Side-chain substitutions in a minibinder against a Vibrio acetyltransferase

The target was an acetyltransferase from Vibrio: MHYSLYHPSQAEEIKQLFLNTFSDSEGESEGLLVSNLAFDLMKNTEASKVEVYVATEESRIVGCILLSTMNFDSKASAYLLSPVAIATQYQGKGIGQALIGYALKELKEKGVELVMTYGDPNFYSKVGFQQVETSIIASPYPLTQPQGWLANSLNGNAFDTVLGKPVCVEVFNHPDLW

The starting minibinder had 78 residues: MSERSASSRPLTPAERREARRLFREARRLLREIARRAGQGYSGGLYLMQLAAAVQDDDDPQAALERLRQFVAELRRQL

Predicted complex (target, then binder):
């Protein structure tokens, strides 16, 4: 299993991965929604604002995660981790945890200070995320599931300063996502 | 390691069908909870990331159980 940044020529393969994976787990309408979100991040968002990491077996992409910038007034170097997909037949093997771990290491080496995600605390705690109050690190919009507001400090001290409301890339600027 | 092997087993087809039903139910329940509170629909990003976690957890049986508990909690809110 190899972990790397994507090559932009892989965008259609990645779109298909998200479509197939989420269609298998949730049905076609959710598969289309998530595949289009991933494709918009890759094709319709400024490339400097998006990091795309892939898990590859024998030149086939079997996993993908996307991260995009979060802009706080403090100018902290921060990213949002979403979305995530592992091909259905590769699930339950820890590939997603390994891929996320790889990406977090790469981002830390680039000087990124903070990664946020909005999801299952039990899964993401396995890769160093922990729940944070929105009074400490604000969310872009009010959260319906505040227990899922998770932070990973890549420099060890992201919580020493209160961070106000961030701005995400456009695909996430819809209150009904939060 | 039989415990770890049991915990790392893929979901069966029946369990995958259950997970799919539970995600649809969670989405329905979140819409209803929001409607009763006079709010717009919310929680789509959380559900998408929760689906990713259930798909890839190295303990898929435990992840499915967390999804069951999440749906049960949403039901209690109605």
């Amino acid at each position: 299993m190899h972990y790397s940044l994507y090559h932009p020529s892989q965008a259609e393969e990645i779109k298909q991965l998200f479509l197939n994976t989420f269609s298998d787990s949730e049905g076609e309408s959710e598969g289309l929604l998530v595949s289009n979100l991933a494709f918009d991040l890759m094709k319709n968002t400024e490339a400097s604002k998006v990091e795309v990491y892939v898990a590859t077996e024998e030149s086939r992409i079997v996993g993908c995660i996307l991260l995009s910038t979060m802009n706080f007034d403090s100018k902290a170097s921060a990213y949002l981790l979403s979305p995530v997909a592992i091909a259905t037949q590769y699930q339950g093997k820890g590939i997603g945890q390994a891929l996320i771990g790889y990406a977090l290491k790469e981002l830390k080496e680039k000087g990124v200070e903070l990664v946020m995600t909005y999801g299952d605390p039990n899964f993401y705690s396995k890769v160093g995320f922990q729940q944070v109050e929105t009074s400490i690190i604000a969310s872009p919009y009010p959260l319906t599931q505040p227990q899922g507001w998770l932070a990973n400090s890549l420099n060890g001290n992201a919580f020493d300063t209160v961070l106000g409301k961030p701005v995400c890339v456009e695909v996430f600027n819809h209150p009904d996502l939060w | 390691m039989s415990e770890r092997s049991a915990s790392s087993r893929p979901l069966t087809p029946a369990e995958r069908r259950e997970a799919r039903r539970l995600f649809r139910e969670a989405r329905r329940l979140l819409r209803e909870i929001a409607r009763r509170a006079g709010q717009g629909y919310s929680g789509g990003l959380y559900l998408m990331q929760l689906a990713a976690a259930v798909q890839d957890d190295d303990d898929p049986q435990a992840a499915l159980e967390r999804l069951r508990q999440f749906v049960a909690e949403l039901r209690r809110q109605l």

All structures and binding changes reflect a computational model's assessment of each variant's interface, and none was measured.

The modeled complex suggested that the first substitution, Arg24His, tightened binding relative to the starting design. In the binder's first helix, Arg24 had only grazed target Glu26 and Gly27, and histidine similarly brushed Glu30, so the contacts did not explain the gain. This design became the parent, the sequence on which further substitutions were made.

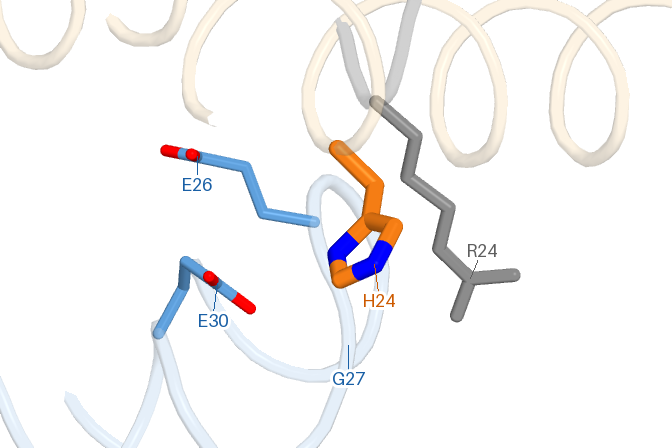
Arg24His near target Glu26, Gly27 and Glu30, with the old side chain in gray, the new one in orange and target residues in blue. Dashes in these pictures mark polar contacts in a single prediction; the description keeps to bonds found in a majority of the models.

Introduced into the parent, Asp57Asn greatly loosened predicted binding. The aspartate, in the loop after the second helix, had formed a salt bridge with target Lys126, which became a hydrogen bond with asparagine. The charge pair was probably worth more than relief from repulsion by nearby target Asp120.

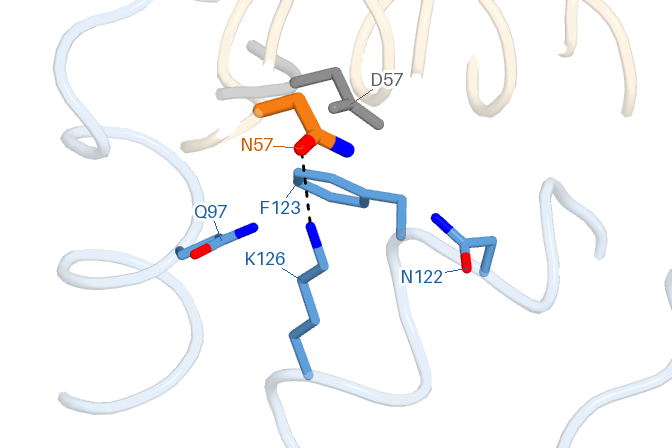
Asp57Asn with target Gln97, Asn122, Phe123 and Lys126.

Taken together, Tyr46Phe+Leu50Phe appeared to favor binding in the model. Both second-helix positions kept their target partners: Tyr118, Gly119, Gln145 and Gly148 for residue 46, and Asp120 for residue 50. Shedding a hydroxyl or adding a broad ring may have improved the fit, but neither effect was isolated. Both substitutions joined His24 in the new parent.

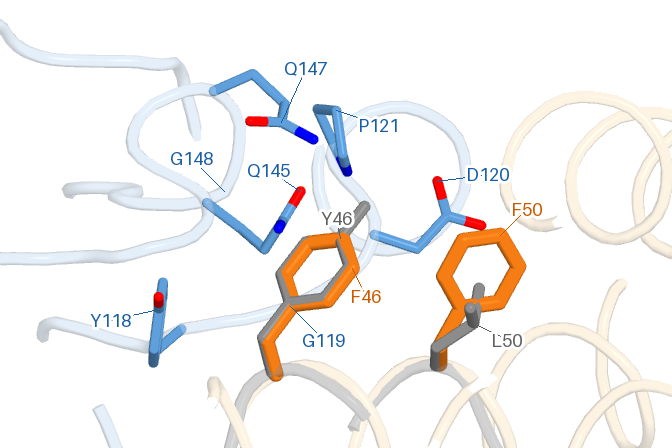
Tyr46Phe+Leu50Phe with target Tyr118, Gly119, Asp120, Gln145 and Gly148.

Relative to this parent, Tyr41Phe+Ala53Thr was predicted to bind far worse. Tyr41, in the loop before the second helix, had rested against target Pro142 and Pro175, whereas phenylalanine only skimmed Asp176. Residue 53 kept target Phe123 but exchanged Asp120 for Tyr124, and binder Gly44 lost its backbone hydrogen bond to target Asp176. Either substitution could have been responsible.

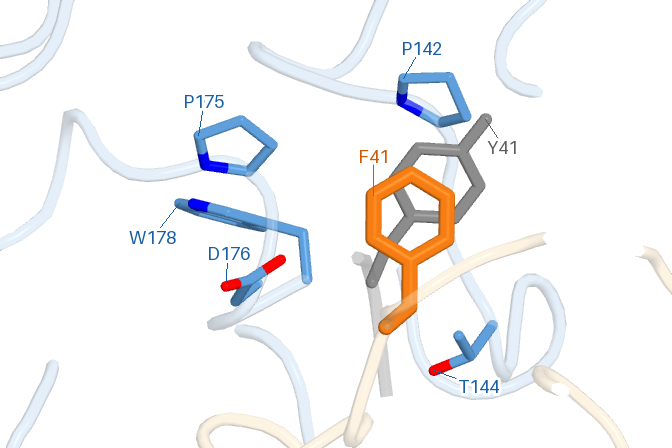
Tyr41Phe with target Pro142, Pro175 and Asp176.

The modeled complex suggested that Ala52Ile left binding essentially unchanged. The larger second-helix side chain reached beyond target Val84 to Phe123 and Tyr124, but binder Met48 and Gln49 lost packing against target Pro83 and Tyr124, respectively. Gains and losses may have cancelled, and alanine was retained.

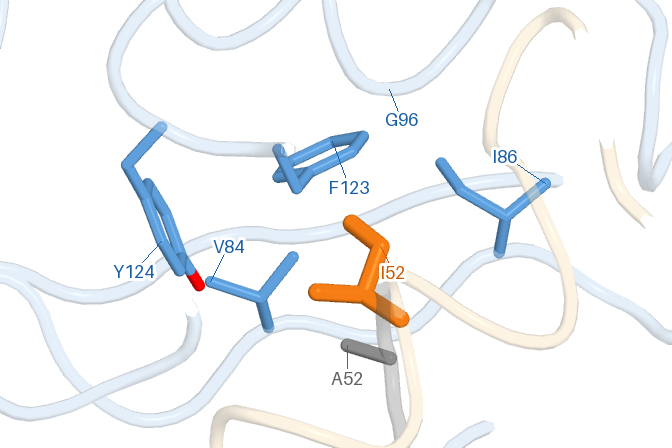
Ala52Ile with target Val84, Phe123 and Tyr124.

Built into the parent, Ala51Pro sharply weakened computed binding. Proline still lay against target Phe22 and Glu26, but despite new polar contacts elsewhere, binder Gly43 lost a backbone hydrogen bond to target Asp176 and binder Met48 left target Pro83. Lacking an amide hydrogen, proline plausibly strained the middle of the second helix.

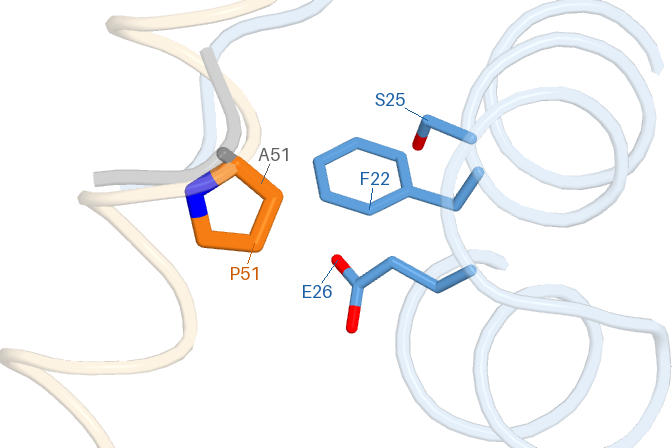
Ala51Pro with target Phe22, Ser25 and Glu26.

As a pair, Phe23Gln+Phe46Tyr appeared to disfavor modeled binding strongly. Residue 23 in the first helix still met target Glu26, and the restored tyrosine kept the partners of Phe46. However, binder Gly43 and Gly44 lost backbone hydrogen bonds to target Thr144, Asp176 and Leu177, suggesting an indirect cost that could not be assigned to either substitution.

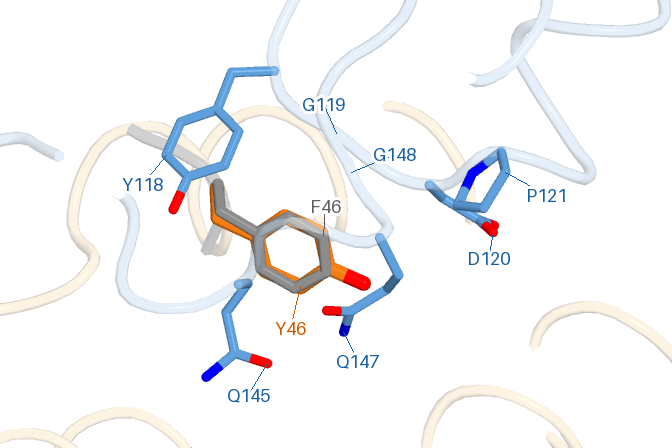
Phe46Tyr with target Tyr118, Gly119, Gln145 and Gly148.

Compared with the parent, Asp56Leu+Arg66Lys was expected to bind much more weakly. At the end of the second helix, leucine gained nonpolar contact with target Val84 and Phe123 but gave up the aspartate's hydrogen bond to the Gly96 backbone. In the third helix, lysine stayed against target Asn122 without reproducing the arginine's salt bridge to Asp120. Either polar loss may have mattered.

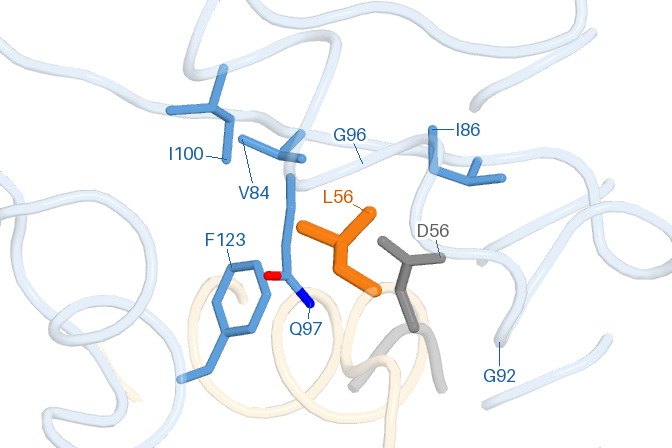
Asp56Leu with target Val84, Ile86, Gly96 and Phe123.

The predicted complex indicated that Arg31Lys loosened binding. Arg31, in the first helix, had made only glancing contact with target Glu30, and lysine found no stable partner. Binder Arg16 also lost its hydrogen bond to target Gln91. Arginine's longer reach may have helped, although such slight contact offered little explanation.

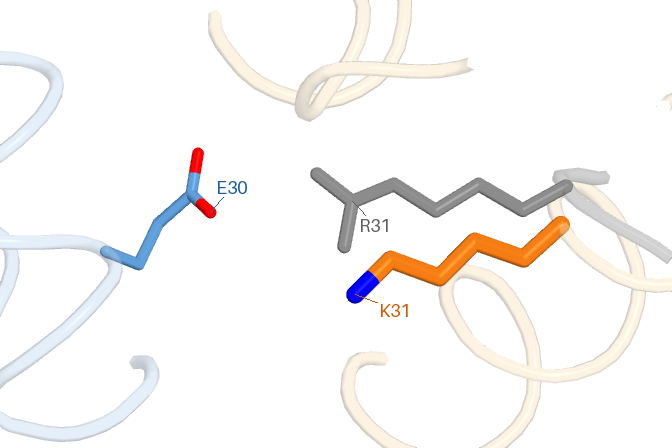
Arg31Lys with target Glu30.

Engineered into the parent, Arg20Ala+Ala53Glu greatly reduced predicted binding. Shortening first-helix residue 20 removed its packing against target Ser25, and binder His24 lost a hydrogen bond that it made to the target Glu26 backbone in the parent. Glu53 meanwhile placed a negative charge beside target Asp120. Both changes plausibly suited these acidic surfaces poorly, but their effects were not separated.

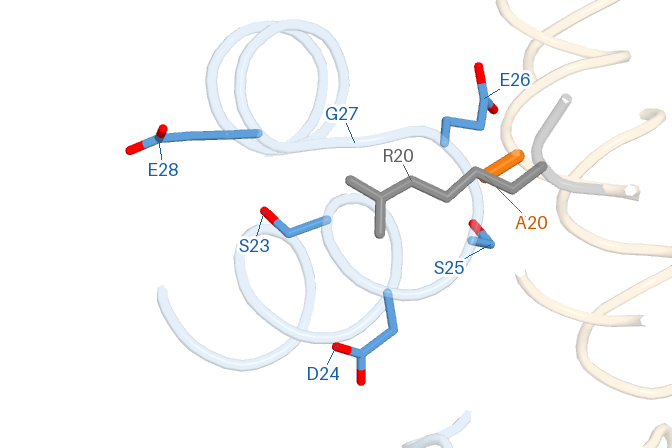
Arg20Ala with target Asp24, Ser25, Glu26 and Glu28.

Taken on its own, Gln49Phe appeared highly unfavorable to binding in the model. From the second helix, Gln49 had hydrogen-bonded to target Thr117, Tyr124 and the Leu81 backbone while nestling against Ser82, Tyr118 and Gly119. Phenylalanine held no consistent target contact. The site apparently needed a slender polar group that a rigid hydrocarbon ring could not replace.

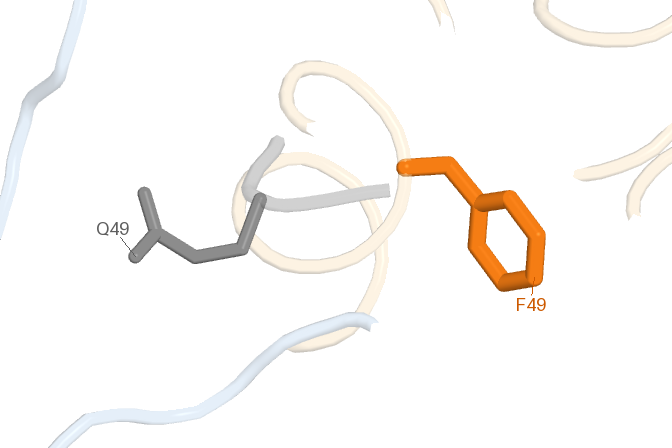
Gln49Phe with the old binder laid onto the new pose and no target residue close enough to be drawn.

Relative to the parent, Tyr41Phe alone was predicted to bind far worse. Packing against target Pro142 and Pro175 again disappeared, and binder Ser42, Gly43 and Gly44 lost hydrogen bonds to target Asp176 or Thr144. Removing the hydroxyl was thus sufficient for a large loss without Ala53Thr. It may have helped position the loop, although it had no evident hydrogen-bond partner on the target.

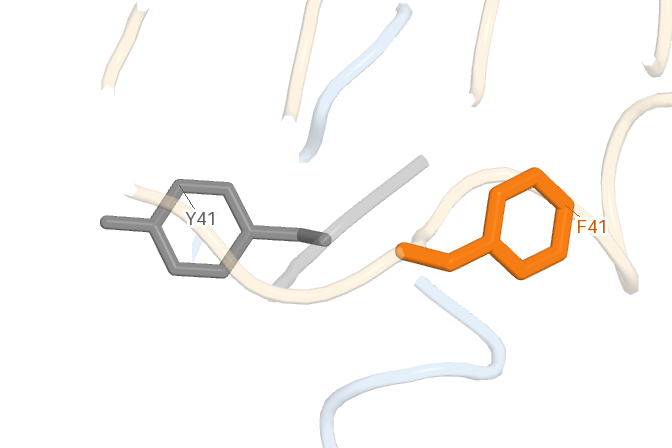
Tyr41Phe with the old binder superimposed on the new pose and no target residue near enough to be shown.

The model suggested that Leu45Arg+Gln49Phe severely loosened binding. Leu45, early in the second helix, had sat among target Ser82, Tyr118, Phe172, Leu177 and Trp178. The variant could not be placed reliably, so its contacts were unknown. A charge would probably suit this largely hydrophobic pocket poorly, but Gln49Phe had already been very damaging alone.

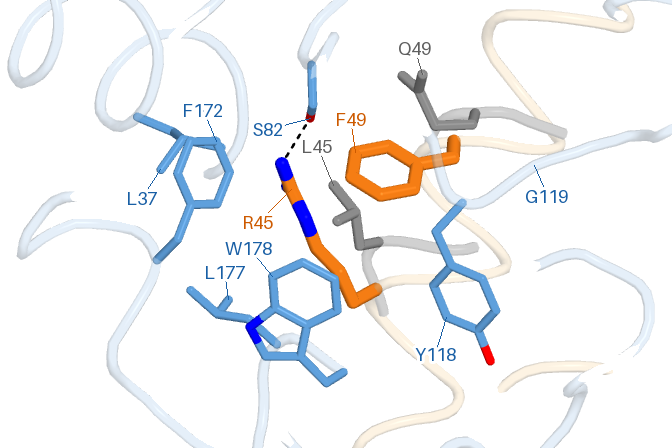
Leu45Arg+Gln49Phe with target Ser82, Tyr118, Phe172, Leu177 and Trp178.

Placed in the parent, Leu30Tyr weakened computed binding by a large margin. The first-helix leucine had scarcely reached target Gln145, whereas tyrosine hydrogen-bonded to it. Binder Ser42 also gained contacts, but Tyr41, Gly43 and Gly44 lost interactions with target Pro175, Thr144 and Asp176, respectively. The larger ring seemed to win its bond at the expense of the loop's fit.

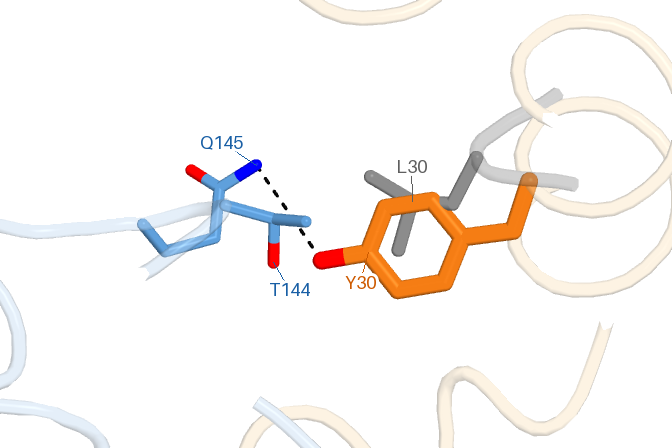
Leu30Tyr with target Thr144 and Gln145.

By itself, Asp57Leu appeared to disfavor predicted binding strongly. Leucine preserved packing against target Phe123 but could not form the salt bridge to Lys126. Since both a polar and a nonpolar neutral replacement had now fared badly, the negative charge was the likely requirement at this loop position.

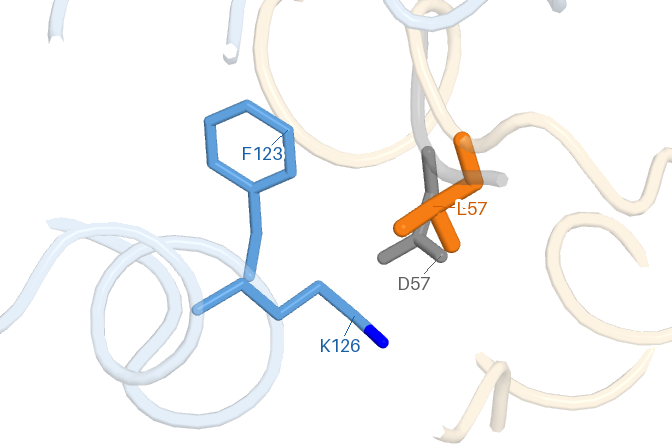
Asp57Leu with target Phe123 and Lys126.

Against the parent, Gln49Ala+Asp56Val was expected to bind far less well. Alanine touched only target Gly119, abandoning the glutamine's hydrogen-bond network. Valine lay against target Ile86, Gly96 and Phe123 but lacked the bond to the Gly96 backbone. Nonpolar contact apparently failed to make up for these bonds, though each substitution's share remained unresolved.

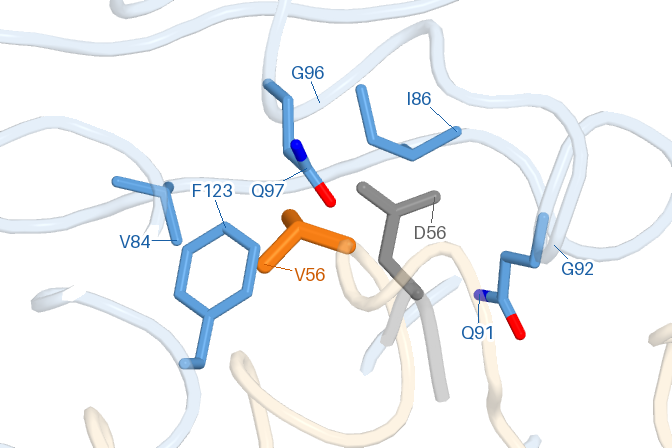
Asp56Val with target Ile86, Gly96 and Phe123.

The modeled complex suggested that Asp56His loosened binding. Histidine added packing against target Val84, Ala85 and Phe123 and hydrogen-bonded to the backbone of Ile86 instead of Gly96. The penalty was smaller than in the designs carrying leucine or valine here, but those had second substitutions. All three results were consistent with a preference for a compact carboxylate beside target Gly96.

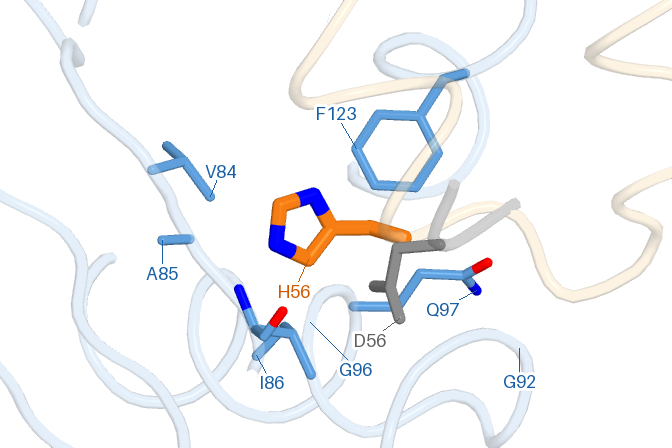
Asp56His with target Val84, Ala85, Ile86, Gly96 and Phe123.

The best design overall was therefore Arg24His+Tyr46Phe+Leu50Phe, which had a confidently modeled interface and was predicted to bind far better than the starting minibinder. Its sequence was: MSERSASSRPLTPAERREARRLFHEARRLLREIARRAGQGYSGGLFLMQFAAAVQDDDDPQAALERLRQFVAELRRQL

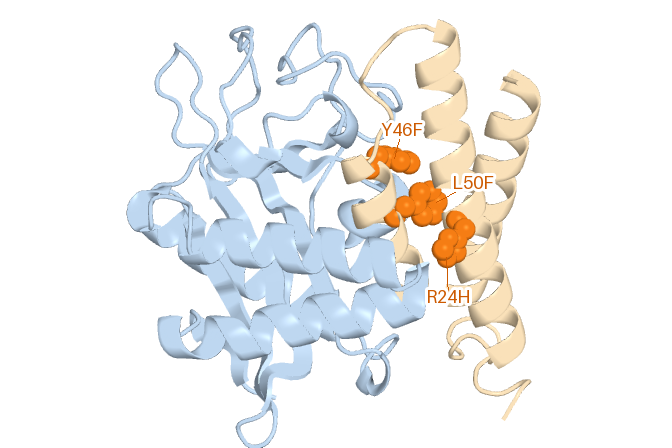
The whole final complex, with the target in pale blue, the binder in pale orange and the side chains that differ from the start as orange spheres.

The predictions favored an interface centered on the binder's second helix. Gln49 supplied an amide to target Leu81, Thr117 and Tyr124, while Leu45 filled the neighboring hydrophobic pocket. Phenylalanines at binder positions 46 and 50 were favored as a pair. Alanine sufficed at positions 51 to 53, and extra bulk at 52 brought no gain. At one end of this helix, the preferred residues were Asp56 against the target Gly96 backbone and Asp57 opposite target Lys126. At the other, they were Tyr41 against target Pro142 and Pro175, followed by a serine and glycines hydrogen-bonding to target Thr144 and Asp176 to Trp178. On the flanking helices, His24 and Arg31 were preferred for less obvious reasons, while Arg27 paired with target Glu26 and Glu30, and Arg66 with target Asp120.

The predictions argued against proline within the second helix, an aromatic ring at binder position 49, a neutral residue at 57 and removal of the Tyr41 hydroxyl. More tentatively, they disfavored a charge at binder position 45 or an added acid beside target Asp120. New contacts repeatedly failed to improve modeled binding when existing hydrogen bonds or packing were lost in exchange.